# Mutating a minibinder against a peptidase M15B domain protein

The target was a bacterial peptidase M15B domain-containing protein: MRVKRRTFLRNLSRAAVCLPAVSALSGLAALAPRAARADRDISLFPAPQPGPYELNIRDYYTKMRHFDSPSEGDIVLNAEDHALLLSSLARMERLIAVVGHANFCLLGFDDALQYARNYPSIGAFTPAELEFLECQYYADAAVYGFYGIKTLPHLTDTLPQPDAVKVPYSGNFLFAGHPHRTWLTIHKALGDAVVLTSGVRGVMKQFHLFLNKAAQSNGNLSLASRSLAPPGYSFHGVGDFDVGQRGYGEANFTSRFTETEVFRRLEDMGYLTLRYPRENRLGVRFEPWHVKVNQA

The starting design was a 77-residue minibinder: MKTLKEYLGDDEGFDEYLKFASEAKEAYNEMKFNGLDEDQIKDVLMEALLEFLKKQGVDDPDDDFDDLFYQLWKALK

Predicted structure:
């Protein structure tokens, strides 16, 4: 044991001061990847006759080319629901403070309610908040432009695999069994070059991610859904996980991930059967970092 | 064993952490503005903290890492 290292770490844990800049971000901000060629050139939709179908397809590809910007026809929360979004998020943040960042990834809805009732620092969810969350969970995501599969159909669903393994330095868990074995195989082959960027996402974790993105976009549910699965629609609830290349920073979360050695190796190993390929019609951006875990 | 004075008297390391934490806060806000979700921001900042610790001579923080990251993260939010 090196006494100086343990003392240094203890001093760091006592310092709760914030005001950062990350110098590596400047190198990663130039990410506007060349958009994949849309299939608008396919003769299945002959031009020049304009029609609702052709216009909808062009509108779709334009929207997805600019997935991270507001688009005409986006579904945005009204003022009352936006306030409930913010109050629910604030309570979820207090919940995370009690259970911890990693454990929150495993937390079910009923357990979250129990923690909130039992910890005054969190406070119980109000009836209006519960109604809002229920409405958001059971909303048909196709209404705001997300056409993926609902993987956890009920708000009270627990994770299908109760055993999870913490992955060091990642802040994530993976389900024991096939997902964790898949990760271990990848990590053994690629070494420290590969990182786990996102693992298991239970109901509360996916809720927090989605609602947080919506809040950042002034309550725009359509915009949030173009980069994040709505609550209950995440394959991370059933064993999928995200990877990146160490040191690649924000670029790991763009199509530039396809330029990495990690991506090439994973593709050669057969691990990148994409759920959201570049030309998908599911209303979701291209996700080359998403590892599909085939059934166990 | 290093004395408590050596820990507190390691002002250079503490000043480096304050600078790092300040940079992490700016990065957090910039990444939010750039549209990264909470998991993506967490991933970038966890790697940054690991690199900071390596530069300070801590190659394998082990169980202490989660506590250090949570303290940083709470201060950013």
């Amino acid at each position: 044991m090196r006494v100086k290292r343990r003392t240094f770490l203890r001093n760091l844990s006592r310092a709760a001061v914030c005001l950062p800049a990350v110098s590596a971000l400047s190198g990663l901000a130039a990410l506007a990847p060349r958009a994949a060629r849309a299939d608008r050139d396919i003769s299945l939709f002959p031009a020049p006759q304009p029609g609702p179908y052709e216009l909808n397809i062009r509108d779709y590809y334009t929207k997805m080319r600019h997935f991270d910007s507001p688009s005409e026809g986006d579904i945005v929360l009204n003022a009352e629901d936006h306030a409930l979004l913010l109050s629910s998020l604030a309570r979820m943040e207090r919940l995370i403070a009690v259970v911890g960042h990693a454990n929150f990834c495993l937390l079910g809805f009923d357990d979250a309610l129990q923690y909130a009732r039992n910890y005054p620092s969190i406070g119980a969810f109000t009836p209006a908040e519960l109604e809002f969350l229920e409405c958001q969970y059971y909303a048909d995501a196709a209404v705001y432009g997300f056409y993926g599969i609902k993987t956890l159909p009920h708000l009270t669903d627990t994770l299908p695999q109760p055993d999870a393994v913490k992955v060091p330095y990642s802040g994530n868990f993976l389900f024991a069994g096939h997902p964790h074995r898949t990760w271990l195989t990848i990590h053994k082959a690629l070494g420290d070059a590969v990182v786990l960027t996102s693992g298991v996402r239970g109901v509360m974790k996916q809720f927090h991610l989605f609602l947080n993105k919506a809040a950042q976009s002034n309550g725009n549910l359509s915009l949030a859904s173009r980069s994040l699965a709505p609550p209950g629609y995440s394959f991370h609830g059933v064993g999928d996980f995200d990877v990146g290349q160490r040191g690649y920073g924000e670029a790991n979360f763009t199509s530039r991930f396809t330029e990495t050695e990690v991506f090439r190796r994973l593709e050669d190993m057969g691990y990148l059967t994409l759920r959201y390929p570049r030309e998908n019609r599911l209303g979701v951006r291209f996700e080359p970092w998403h590892v599909k875990v085939n059934q166990a | 064993m290093k004395t408590l004075k050596e820990y507190l008297g390691d002002d250079e390391g503490f000043d480096e952490y304050l600078k790092f934490a300040s940079e992490a806060k700016e990065a957090y806000n910039e990444m939010k503005f750039n549209g990264l979700d909470e998991d993506q921001i967490k991933d970038v900042l966890m790697e940054a903290l690991l690199e900071f610790l390596k530069k300070q001579g801590v190659d394998d923080p082990d169980d202490d890492f989660d506590d250090l990251f949570y303290q940083l993260w709470k201060a950013l939010k």

The binder's third helix ran through the center of the site, placing Asp39 against target Ser198, Arg201 and Lys205. Its second helix met target Gln216 and Glu250, while its fourth helix and the preceding loop lay beside target Tyr169. All structures and binding effects described here were computed, and none was tested by experiment.

## 1. A21I, D43S, Q56H

The first mutant combined A21I, D43S and Q56H, and computed binding went up. In helix 3, binder Asp43 had rested against target Thr197 and Phe253; the smaller serine touched only Thr197. The binder resettled, bringing its Leu36 against Phe253. Removing a charge beside an aromatic ring plausibly helped, although D43S was not separated from the other mutations, both outside the interface. All three were carried forward.

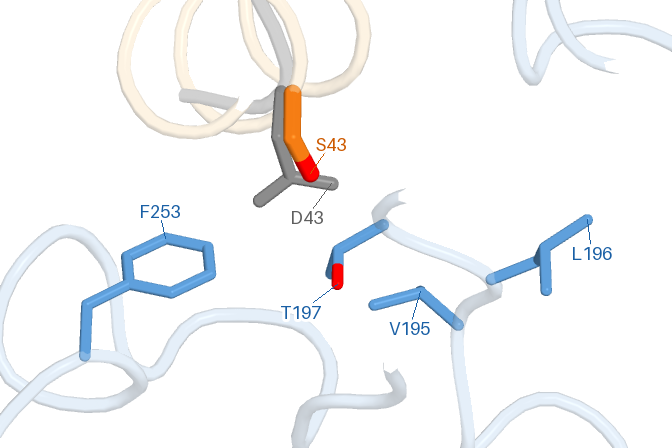
D43S, with the old side chain gray, the new one orange, and target residues including Thr197 and Phe253 blue. These views use one predicted model apiece and draw its polar contacts as dashes; only those that persist from model to model count as bonds in the text.

## 2. N29I, E30L, Q40M

N29I, E30L and Q40M left predicted affinity about level with the best design so far and were not kept. In binder helix 2, position 29 made no lasting target contact, while Leu30 removed a negative charge near target Glu250. Binder Met40 lay against target Phe253, as glutamine had, but binder Leu36 lost that ring, perhaps offsetting any relief from repulsion.

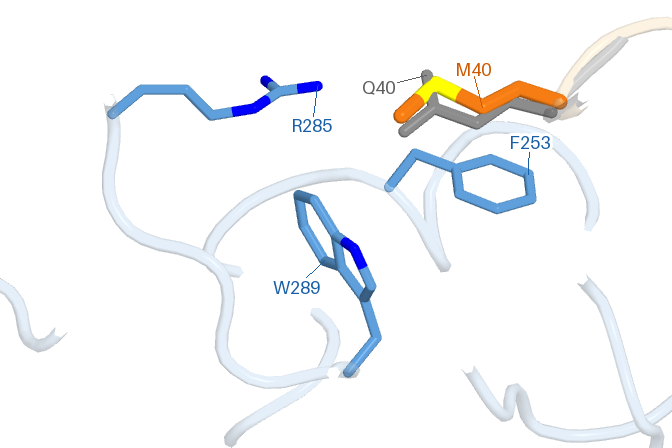
Q40M beside target Phe253, Arg285 and Trp289.

## 3. F33S, E38R

With F33S and E38R, computed binding hardly changed, and neither was retained. Binder Phe33 had only grazed target Asp68. At the start of helix 3, binder Arg38 turned a potential repulsion with target Glu93 into a salt bridge. The contacts did not explain why better charge matching brought no gain.

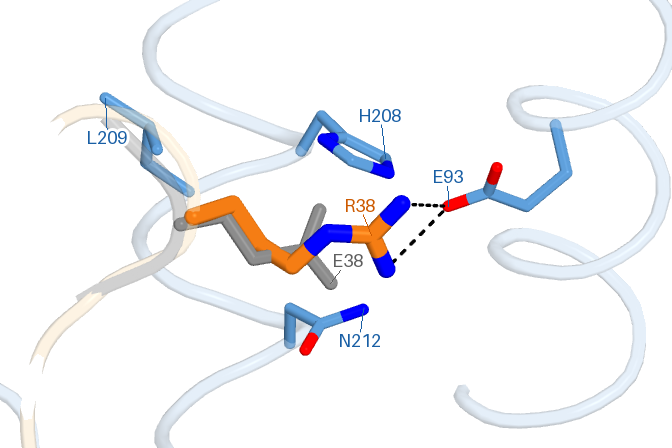
E38R with target Glu93, His208, Leu209 and Asn212.

## 4. K19E, K55E

The charge reversals K19E and K55E were expected to have little effect on affinity and were set aside. These positions, in binder helices 2 and 3, made no persistent target contact with either charge, which probably explained their tolerance.

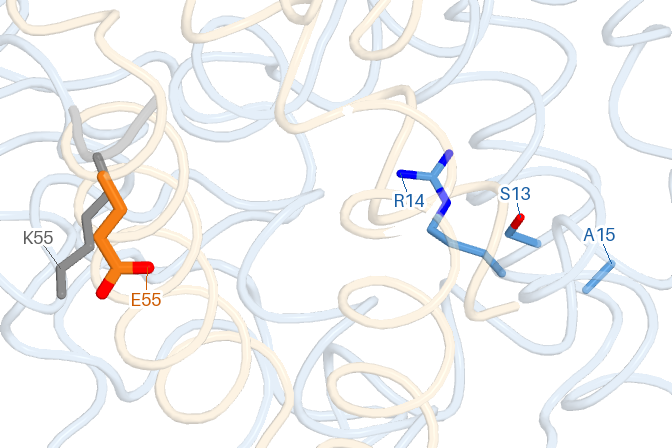
K55E with target Ser13, Arg14 and Ala15.

## 5. Q40M, E47W

The mutant carrying Q40M and E47W was expected to be a weaker binder and was dropped. In helix 3, binder Glu47 had lain along target Arg246 and hydrogen-bonded to the backbone of Gly247. Tryptophan touched both but lost the bond, and binder Leu36 parted from target Phe253. Since Q40M had been tolerated in mutant 2, the bulky indole was the likelier cause.

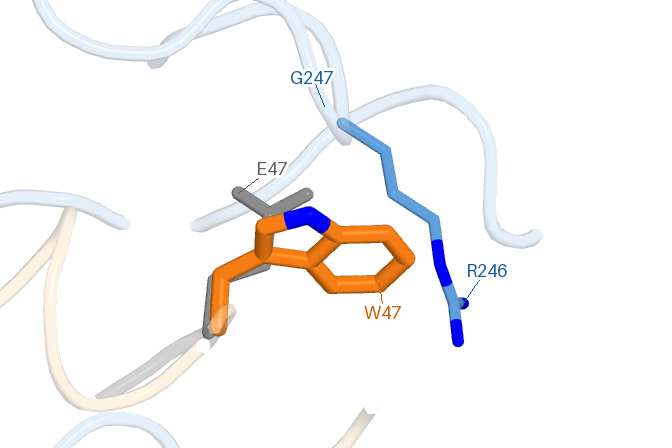
E47W beside target Arg246 and Gly247.

## 6. I21A, D60V

Together, I21A and D60V were expected to enhance affinity. I21A restored the original alanine outside the interface. In the loop before helix 4, binder Val60 hydrogen-bonded to target Tyr169 through its backbone, replacing a bond from the aspartate side chain.

As the binder moved, its Pro61 drew away from Tyr169, its Asp62 gained salt bridges with target Arg5 and Lys166, and its Met46 reached target His101. The benefit may therefore have come from repositioning other residues. This mutant became the best design so far.

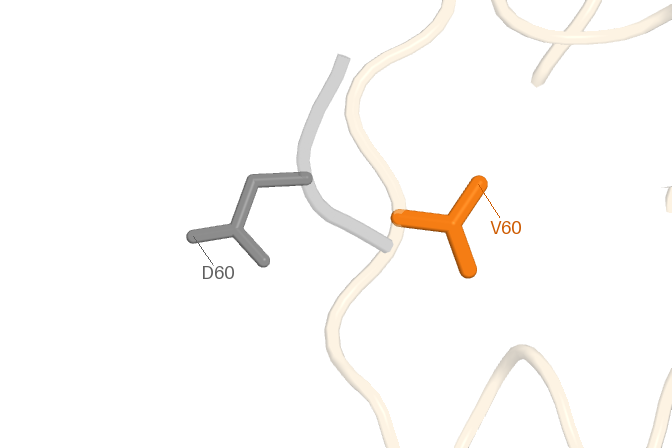
D60V, with the old binder superimposed on the new pose and no target residue near enough to draw.

## 7. D37G, E38Q

After D37G and E38Q, computed binding stayed about the same, so neither was adopted. Glycine removed the binder loop's contact with target Leu228. Binder Gln38 shed the negative charge near target Glu93 but lost a hydrogen bond to Asn212, while binder Lys42 gained bonds to target His101 and Gly171. These changes may have balanced out.

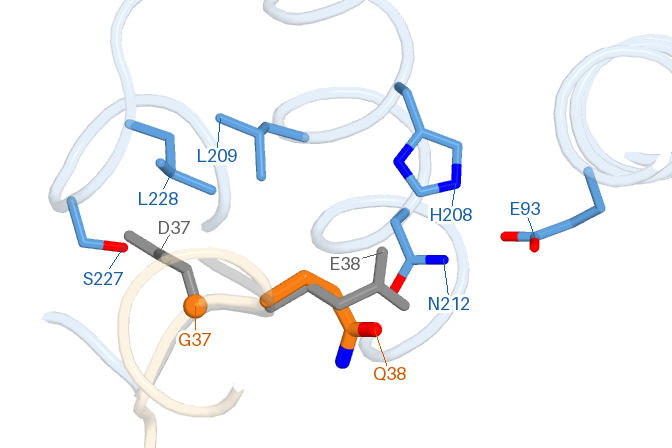
E38Q and D37G near target Glu93, Asn212 and Leu228.

## 8. K19E, K32L, D39E

K19E, K32L and D39E made no appreciable difference to predicted affinity and were not kept. Binder position 19 remained outside the interface, and Leu32 preserved the contact with target Gln216. Binder Glu39, one methylene longer than aspartate, retained the hydrogen bond to target Ser198 and the salt bridge to Lys205, but not the bridge to Arg201. That partial network apparently sufficed.

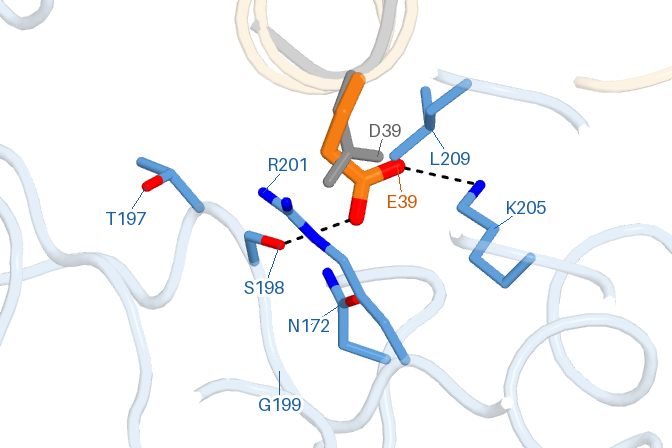
D39E among target Ser198, Arg201, Lys205 and Leu209.

## 9. D39F, F65V

When D39F and F65V were introduced, computed binding went down, and both were discarded. Binder Phe39 still touched target Ser198 and Leu209, but its nonpolar ring could supply neither the hydrogen bond nor the salt bridges. Leaving target Arg201 and Lys205 without their acidic partner was the probable cost. Binder Val65 stayed against target Tyr169, though its smaller size may also have mattered.

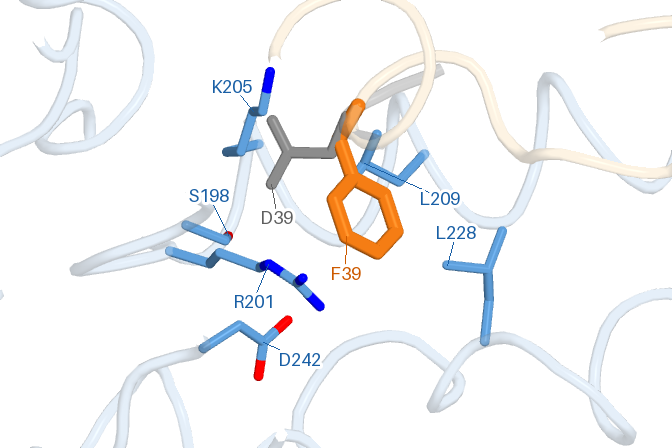
D39F with target Ser198, Arg201, Lys205 and Leu209.

## 10. Q40I, S43V, P61W

Q40I, S43V and P61W were expected to reduce affinity sharply and were rejected. Binder Gln40 and Ser43 had contacted target Phe253 and Thr197, respectively, while binder Pro61 had brushed target Tyr169. The mutant could not be placed reliably, so its contacts were unknown. Beta-branched residues may have strained helix 3, or replacing proline may have reshaped the loop.

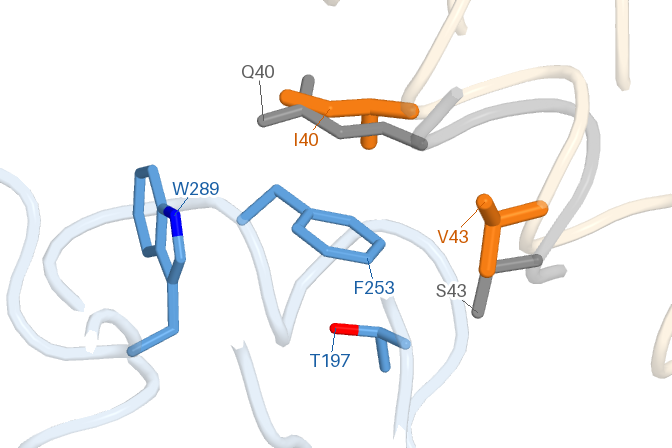
Q40I and S43V, overlaid on the earlier design's pose, with target Thr197, Phe253 and Trp289.

## 11. K42Y, D62L, D63Y

Combining K42Y, D62L and D63Y gave what was expected to be a weaker binder, so the best design so far stood. Binder Tyr42 removed a positive charge near target Lys205 and touched His101. In helix 4, however, binder position 62 lost its salt bridges with target Arg5 and Lys166, and position 63 lost its bridge with Arg5. These losses probably outweighed any benefit from tyrosine.

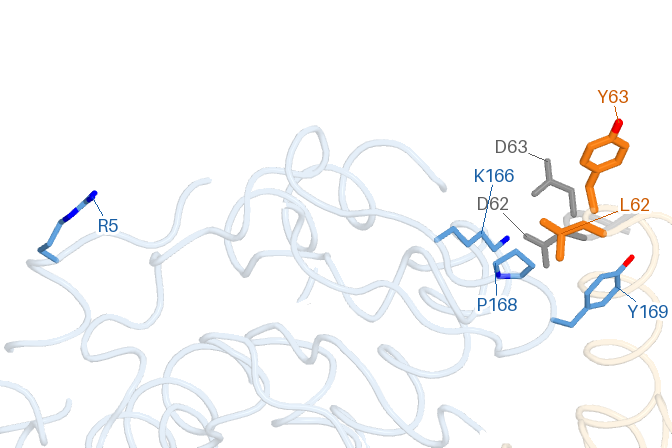
D62L and D63Y with target Arg5, Lys166, Pro168 and Tyr169.

## 12. F14Y, D39E, L50V

For F14Y, D39E and L50V, predicted affinity was essentially unchanged, and none was retained. Binder position 14 lay outside the interface, and Glu39 repeated its contacts from mutant 8. The shorter binder Val50 scarcely reached target Tyr169, suggesting that close packing from this part of helix 3 was dispensable.

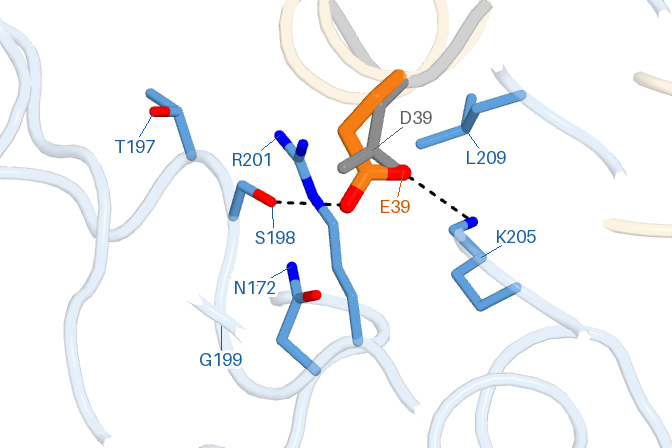
D39E beside target Ser198, Arg201 and Lys205.

## 13. D37H, E47V, D67N

D37H, E47V and D67N left computed binding about level and were not carried forward. Binder His37 maintained the contact with target Leu228. Binder Val47 lost the bond to target Gly247, suggesting that bulk had mattered more than this bond in mutant 5. Helix 4 also gave up its salt bridges to target Arg2 and Arg5. By inference, the bridge to target Lys166 may have been the more important loss in mutant 11.

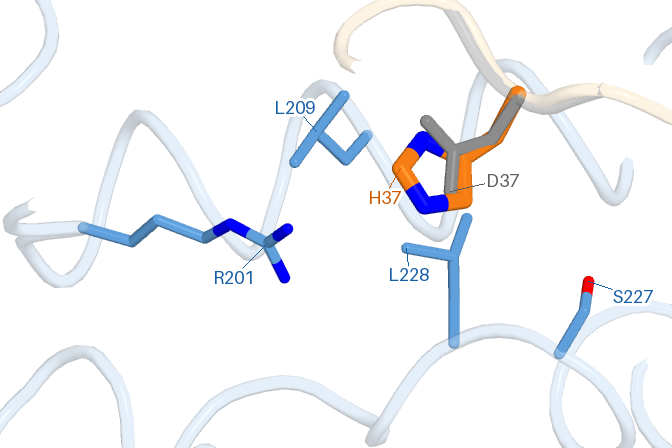
D37H near target Arg201, Leu209, Ser227 and Leu228.

## 14. K32I, G35L, E38R

The mutant with K32I, G35L and E38R was expected to bind about as well as the best design so far and did not replace it. Binder Ile32 loosened its contact with target Gln216, while Leu35 in the adjoining loop reached target Asp68 and Gln216. Binder Arg38 hydrogen-bonded to target Asn212, this time without bridging to Glu93. Binder Tyr70 lost target Ile96 and His101, possibly cancelling any gains.

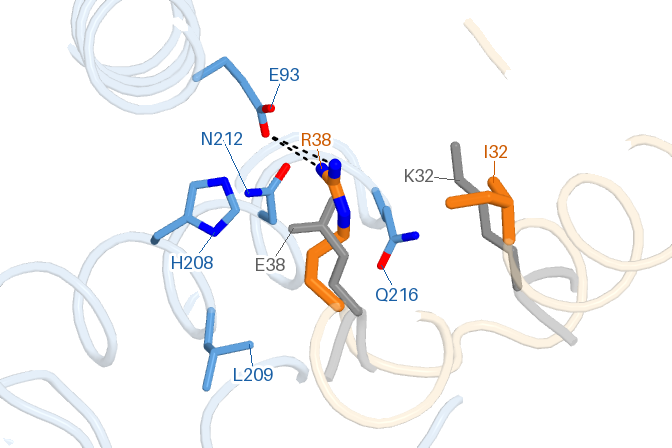
E38R and K32I with target Glu93, His208, Asn212 and Gln216.

## What the target wants from a binder

The best design overall was mutant 6: MKTLKEYLGDDEGFDEYLKFASEAKEAYNEMKFNGLDEDQIKSVLMEALLEFLKKHGVDVPDDDFDDLFYQLWKALK

It differed from the start by D43S, Q56H and D60V, and was expected to be a much stronger binder.

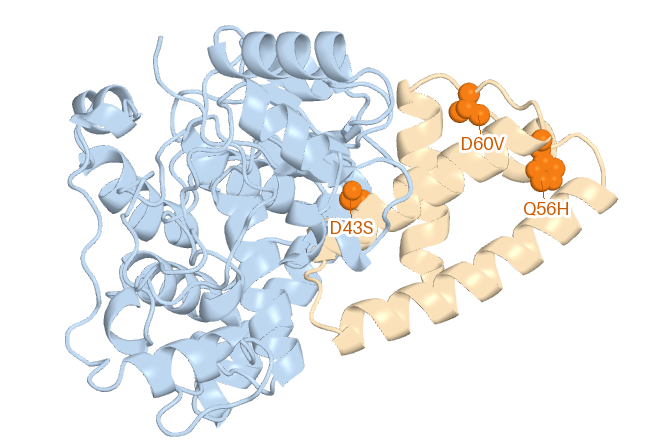
The final complex, with the target pale blue, the binder pale orange, and side chains that differ from the start as orange spheres.

The predictions favored an acid at binder position 39, either aspartate or glutamate, facing target Ser198 and Lys205. They also favored a small, neutral serine at 43, valine at 60 with its backbone bonded to target Tyr169, and aspartate at 62 paired with target Lys166. Glutamine or methionine at 40 suited target Phe253, while binder positions 32, 37 and 38 accepted varied chemistry without a predicted gain.

The changes to avoid were aromatic bulk at binder position 39 or 47, uncharged, bulky replacements for the acids at 62 and 63, and beta-branched residues at 40 and 43 combined with tryptophan at 61. Because every mutant carried several mutations, each of these preferences remained an inference.